# Tuning a minibinder against apolipoprotein M

The target is apolipoprotein M from Carangaria: MIKQAVLLLLLAAAVSSQTVPAPQDCENAKKMLPSKDLHTLLGDWVLVWAISDKLQGWDLLANISSTHIQFQLHDNKTLTLIERNKHIDGCVTYKVNFTMPSEPSDEHIPLHSTAITEEKDGVVRPYNKPGVVDVYESCADCLTVVYKESEAQFLMNYRREGHHSDVEQLTATHAHYRKQAECLGFTHEKTFIYDGVSDFCHEKASPEVKQEES

The starting design is a 69-residue minibinder: DFMEEVRDYIRSKLRDHRERNGRPMSADEMRAHLRRLYDMVAEEHGGDPELMARVLALMAALFAEHLAQ

Every structure and binding outcome here is a computational prediction, with no experimental measurement behind it.

The site centres on a helical stretch of the target that carries Leu55, Gln56, Trp58 and Asp59. Around it lie Lys54, His188 and Lys190 in loops, and Glu118, Lys120 and Arg125 in strands. The binder meets this surface with its first two helices. From helix 1, Phe2, Glu5 and Tyr9 gather around the target's Leu55, and Tyr9 also hydrogen-bonds to Asp59. Further along, the binder's Lys13, Arg15, Asp16 and Arg20 form salt bridges with the target's Asp59, Glu151, Lys129 and Glu118, respectively. From helix 2, Arg36 pairs with Asp59, Met40 lies against Trp58 and Asp59, Val41 touches Leu55, and Glu43 rests on Lys190.

Each variant makes one change to the working design, the best one so far, and is judged against it.

## Met40→Asn

With Met40→Asn in place, the binder is predicted to bind the target less well. The methionine, on helix 2, lies against the target's Trp58 and Asp59. Asparagine hydrogen-bonds to Asp59 but gives up the tryptophan, and the binder shifts. Its Val6, Leu37 and Glu44 find new contacts, while Phe2 leaves Leu55 and the polar links from Ser12 to Glu151 and from Lys13 to Asp59 break. A polar amide is probably a poor exchange for nonpolar contact with the indole ring.

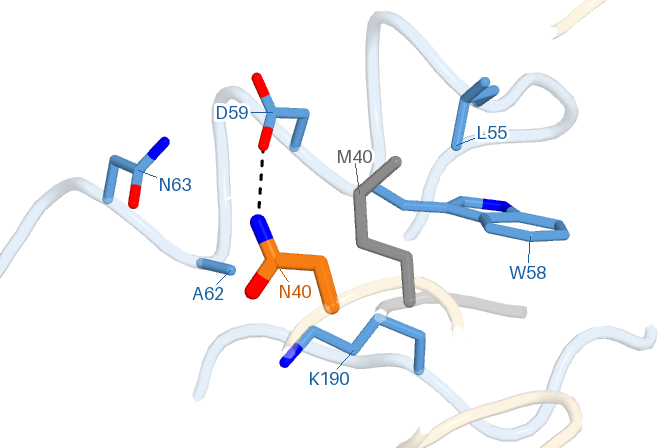
Met40→Asn near the target's Trp58 and Asp59, with the old side chain in gray, the new one in orange and target residues in blue. These views use one predicted model apiece and draw its polar contacts as dashes; the text follows the consensus of the predictions, so the two can differ.

## Glu5→Arg

In the prediction, the Glu5→Arg variant is severely impaired. Glu5, on helix 1, sits against the target's Lys54 and Leu55 and hydrogen-bonds to the Leu55 backbone. With arginine there, the binder has no reliable placement on the target. The change removes a hydrogen-bond acceptor and brings positive charge close to a lysine, and either could be responsible.

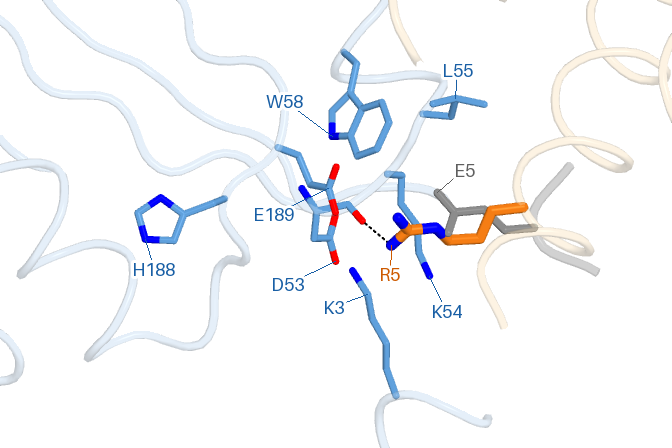
Glu5→Arg with the target's Lys54, Leu55 and neighbouring residues.

## Val41→Trp

Val41→Trp hurts computed binding badly. The valine on helix 2 makes a nonpolar contact with the target's Leu55, and the tryptophan variant cannot be placed with any confidence. Both side chains are hydrophobic, so size is the likelier problem: an indole may not fit where several binder residues already surround one leucine.

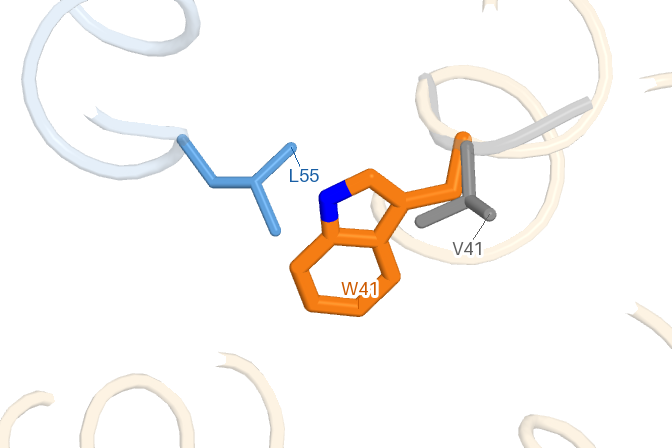
Val41→Trp beside the target's Leu55, with the variant laid onto the earlier design's pose.

## Met40→Val

Met40→Val leaves the design a much stronger binder, as modelled. Valine keeps the methionine's contacts with the target's Trp58 and Asp59, and the differences appear around it. The binder's Phe2 moves from Leu55 to Trp58, and Val6 and Leu37 come to rest on Leu55. Glu5 loses touch with Lys54, and Ser12 loses its hydrogen bond to Glu151.

My reading is that a short, branched side chain lets both helices settle around the target's leucine and tryptophan. Asparagine is also shorter than methionine and is predicted to weaken binding, so the position seems to need nonpolar character as well as compactness. The Val40 variant becomes the working design.

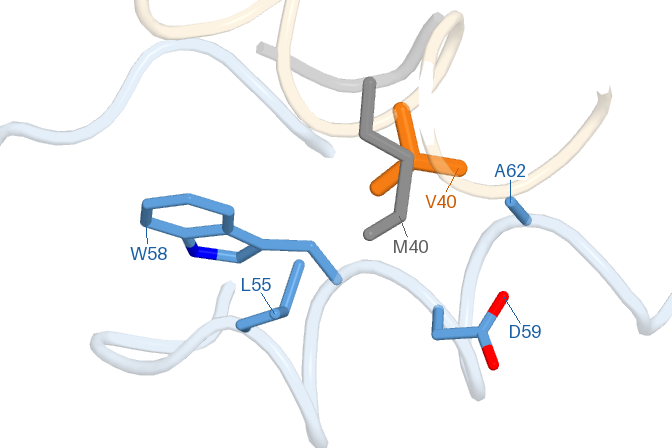
Met40→Val with the target's Leu55, Trp58, Asp59 and Ala62.

## Phe2→Leu

The Phe2→Leu variant is expected to bind far more weakly. In the working design, Phe2 at the start of helix 1 leans on the target's Trp58, whereas the leucine variant finds no dependable binding position. Leucine is still hydrophobic, which suggests that the reach or the flat aromatic face of phenylalanine matters against the indole.

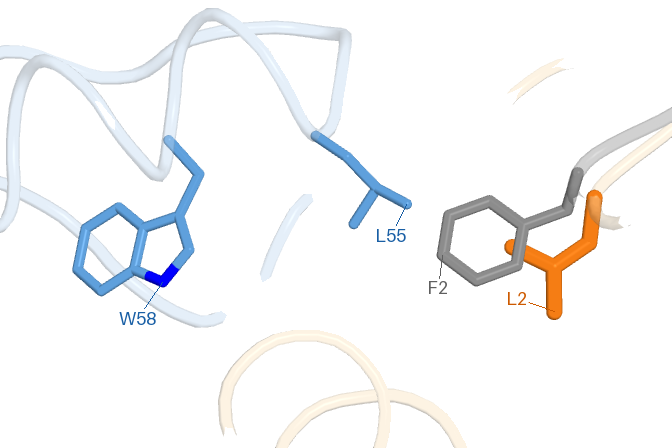
Phe2→Leu beside the target's Leu55 and Trp58.

## Arg20→Phe

Once Arg20→Phe is made, predicted binding is weaker. Arg20, at the far end of helix 1, forms a salt bridge with the target's Glu118 and lies against Lys120, uncomfortably near the positive charges of both Lys120 and Arg125. Phenylalanine removes that repulsion and rests on Arg125, but it cannot pair with the glutamate. The salt bridge appears to be worth more than the relief.

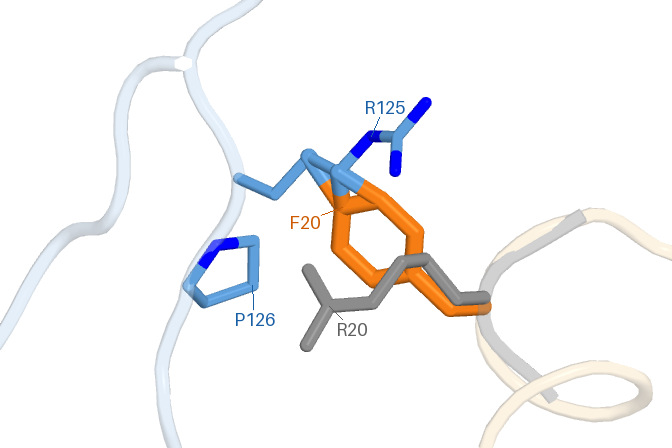
Arg20→Phe near the target's Arg125 and Pro126, with the old binder laid onto the new pose.

## Leu37→Arg

For Leu37→Arg, modelled binding is heavily impaired. Leu37, on helix 2, lies against the target's Leu55 and Asp59. Arginine could in principle pair with that aspartate, but no trustworthy complex emerges. A long, charged side chain probably disrupts the close nonpolar fit around Leu55.

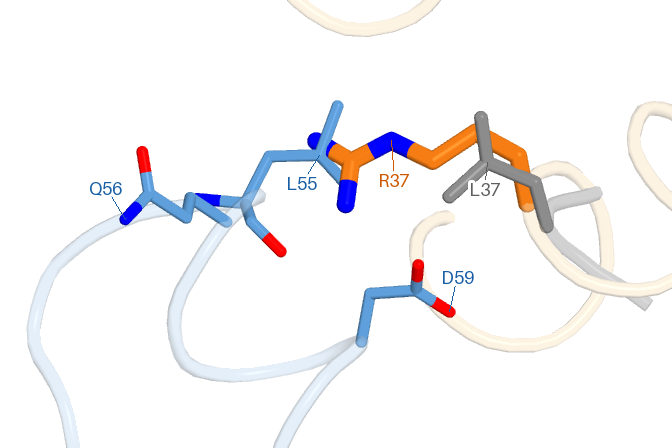
Leu37→Arg near the target's Leu55, Gln56 and Asp59, with the variant laid onto the earlier design's pose.

## Glu44→Lys

Glu44→Lys does considerable harm to predicted binding. The glutamate on helix 2 contacts the target's Trp58, His188 and Glu189 and hydrogen-bonds to the backbone at Glu189 and Lys190. Lysine stays on Trp58, trades those bonds for one to the His188 backbone, and gains a salt bridge with Glu189.

These contacts look reasonable and do not explain so large a loss. A long cationic side chain may sit poorly between the tryptophan and a loop that also carries Lys190.

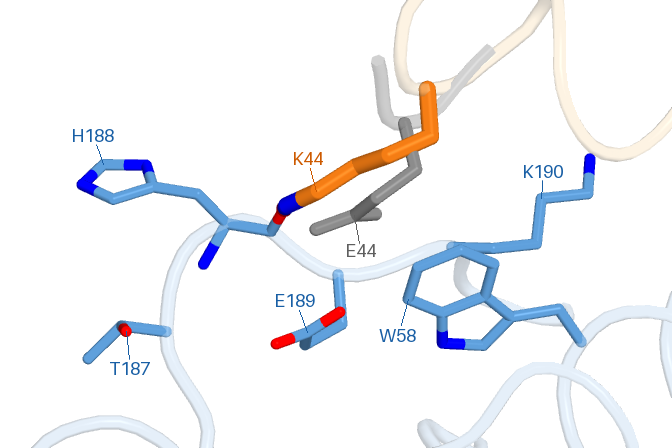
Glu44→Lys with the target's Trp58, His188, Glu189 and Lys190.

## Arg20→Ile

Arg20→Ile makes for a weaker binder in the calculation. Like phenylalanine, isoleucine touches the target's Arg125 while giving up the Glu118 salt bridge and the contact with Lys120. An aromatic and an aliphatic replacement now tell the same story, which points to the lost charge pair as the likely cause.

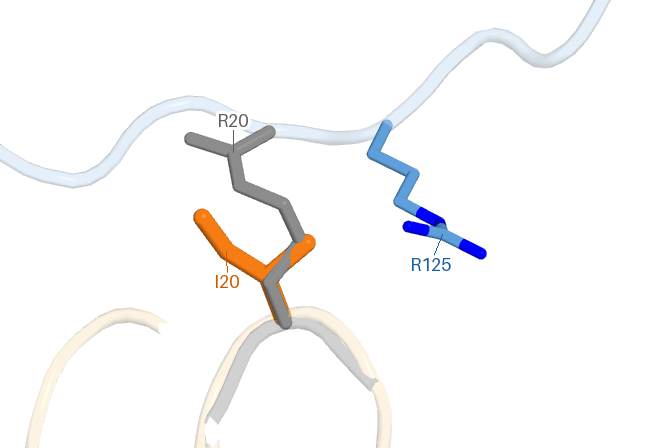
Arg20→Ile beside the target's Arg125, with the old binder laid onto the new pose.

## Leu37→Met

Modelled with the target, the Leu37→Met variant appears to be a much weaker binder. Leucine contacts the target's Leu55 and Asp59, but methionine makes no consistent contact, and the binder shifts. Its Phe2 slips from Trp58 back to Leu55, Val6 leaves Leu55, and Glu43 loses a salt bridge with Lys190. Salt bridges from Lys13 to Asp59 and from Arg15 to Glu151 return, evidently without compensating.

This undoes much of the arrangement that came with Val40. Taken with the arginine variant, it suggests that position 37 depends on leucine's branched shape, and that hydrophobicity alone is not enough.

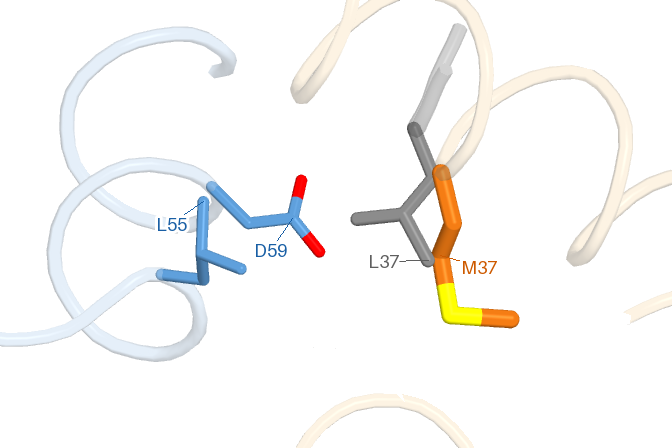
Leu37→Met beside the target's Leu55 and Asp59.

## Glu5→Arg in the Val40 design

With Glu5→Arg introduced alongside Val40, the binder is predicted to bind far worse. Here Glu5 still touches the target's Leu55 and hydrogen-bonds to its backbone, and arginine again leaves the binder's position uncertain. Since Glu5 no longer packs against Lys54 in the working design, the interaction with Leu55 is the more likely common thread.

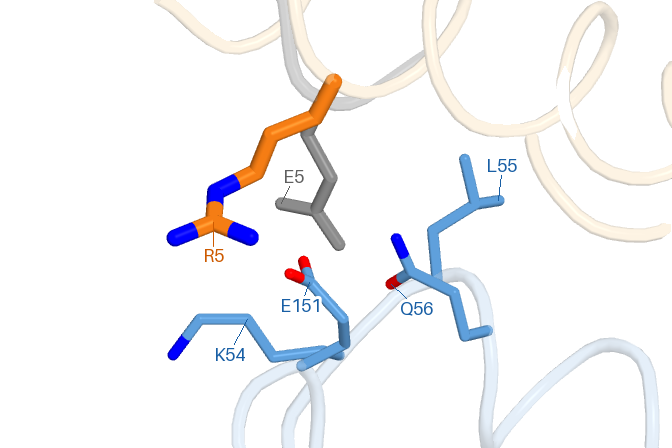
Glu5→Arg with the target's Lys54, Leu55, Gln56 and Glu151.

## Glu5→Asn

Computed binding for the Glu5→Asn variant is sharply reduced. Asparagine hydrogen-bonds to the target's Gln56 but loses both the packing and the backbone bond at Leu55. It carries no positive charge, so repulsion cannot account for every loss at this position. Glutamate's length and its carboxylate together seem to suit the Leu55 backbone.

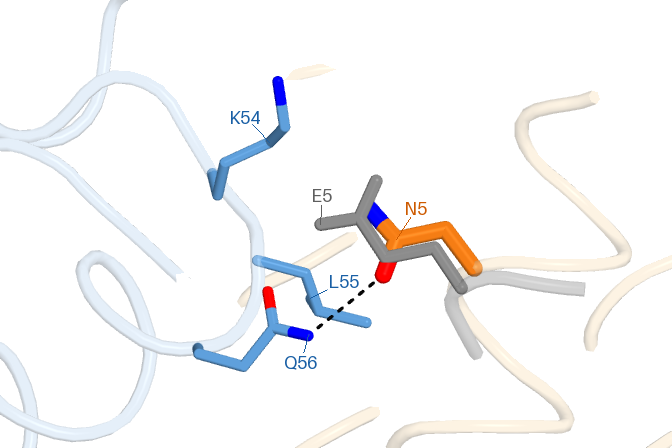
Glu5→Asn beside the target's Lys54, Leu55 and Gln56.

## Arg36→Trp

Arg36→Trp greatly damages predicted binding. In the working design, this helix 2 arginine only grazes the target's Asn63, yet the tryptophan variant has no well-defined bound position. So light a contact does not explain the result. The indole may crowd the target's helix, or the positive charge may be useful near Asp59, its partner in the starting design.

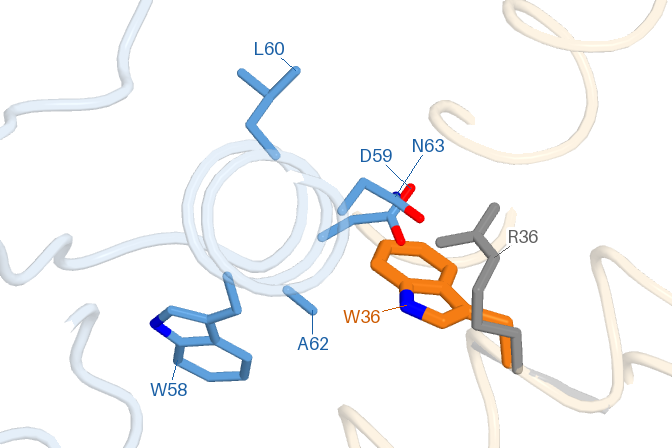
Arg36→Trp near the target's Trp58, Asp59, Ala62 and Asn63, with the variant laid onto the earlier design's pose.

## Glu44→Val

Glu44→Val yields a stronger predicted binder. Valine keeps the contacts with the target's Trp58 and His188, while dropping the contact with Glu189 and the hydrogen bonds to the loop backbone. Those bonds may have done little to repay the cost of partly burying a carboxylate next to Glu189.

Lysine's large predicted loss shows that simply removing the negative charge is insufficient. A compact, uncharged side chain seems the better match for the two rings. The variant carrying Val40 and Val44 becomes the working design.

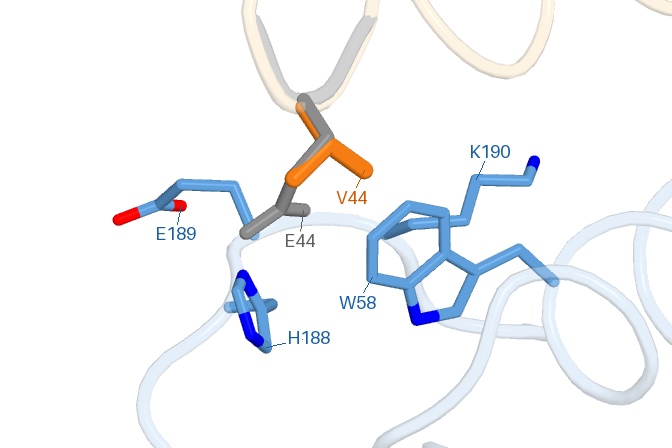
Glu44→Val with the target's Trp58, His188, Glu189 and Lys190.

## Glu43→Thr

In complex with the target, the Glu43→Thr variant is predicted to bind about as well as the working design. Glu43, on helix 2, lies against the target's Lys190 and forms a salt bridge with it. Threonine keeps the contact without the charge pair, so this bridge probably contributes little, as is common where water can reach. The change is not carried forward.

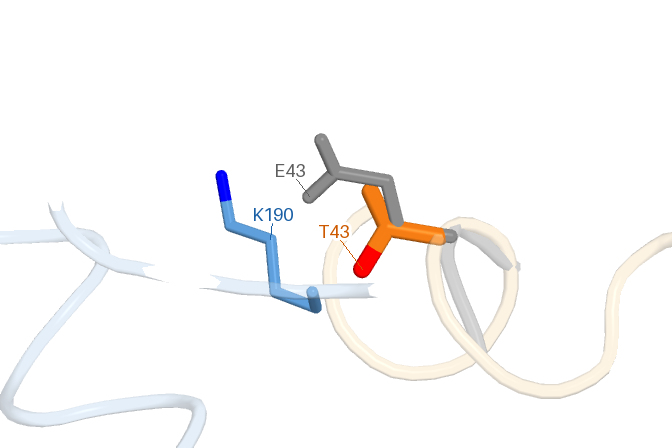
Glu43→Thr beside the target's Lys190.

## What the target wants from a binder

The best design carries Met40→Val + Glu44→Val. It has a confidently modelled interface and is predicted to bind far better than the starting design.

Its sequence is: DFMEEVRDYIRSKLRDHRERNGRPMSADEMRAHLRRLYDVVAEVHGGDPELMARVLALMAALFAEHLAQ

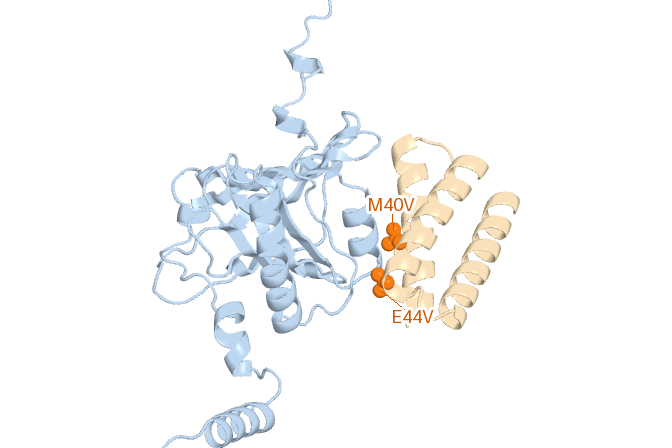
The whole final complex, with the target in pale blue, the binder in pale orange and the side chains that differ from the start as orange spheres.

The predictions favor a close, largely nonpolar fit around the target's Leu55 and Trp58. Against Trp58, they prefer an aromatic ring at binder position 2 and compact valines at 40 and 44, with His45 also touching the indole. Against Leu55, they prefer a branched leucine at 37, accompanied by Val6 and Tyr9, although those two were never varied.

Among polar interactions, they favor keeping Glu5 on the target's Leu55 backbone and Arg20 paired with Glu118. Tyr9 retains its hydrogen bond to Asp59 in the final complex, while position 43 accepts either glutamate or threonine beside Lys190.

They disfavor tryptophan at 36 or 41, positive charge at 5, 37 or 44, asparagine at 5 or 40, and nonpolar replacements for Arg20. Even the conservative swaps to leucine at 2 and methionine at 37 are predicted to be costly. In these models, a new hydrogen bond or salt bridge does not make up for a poorer fit around Leu55 and Trp58.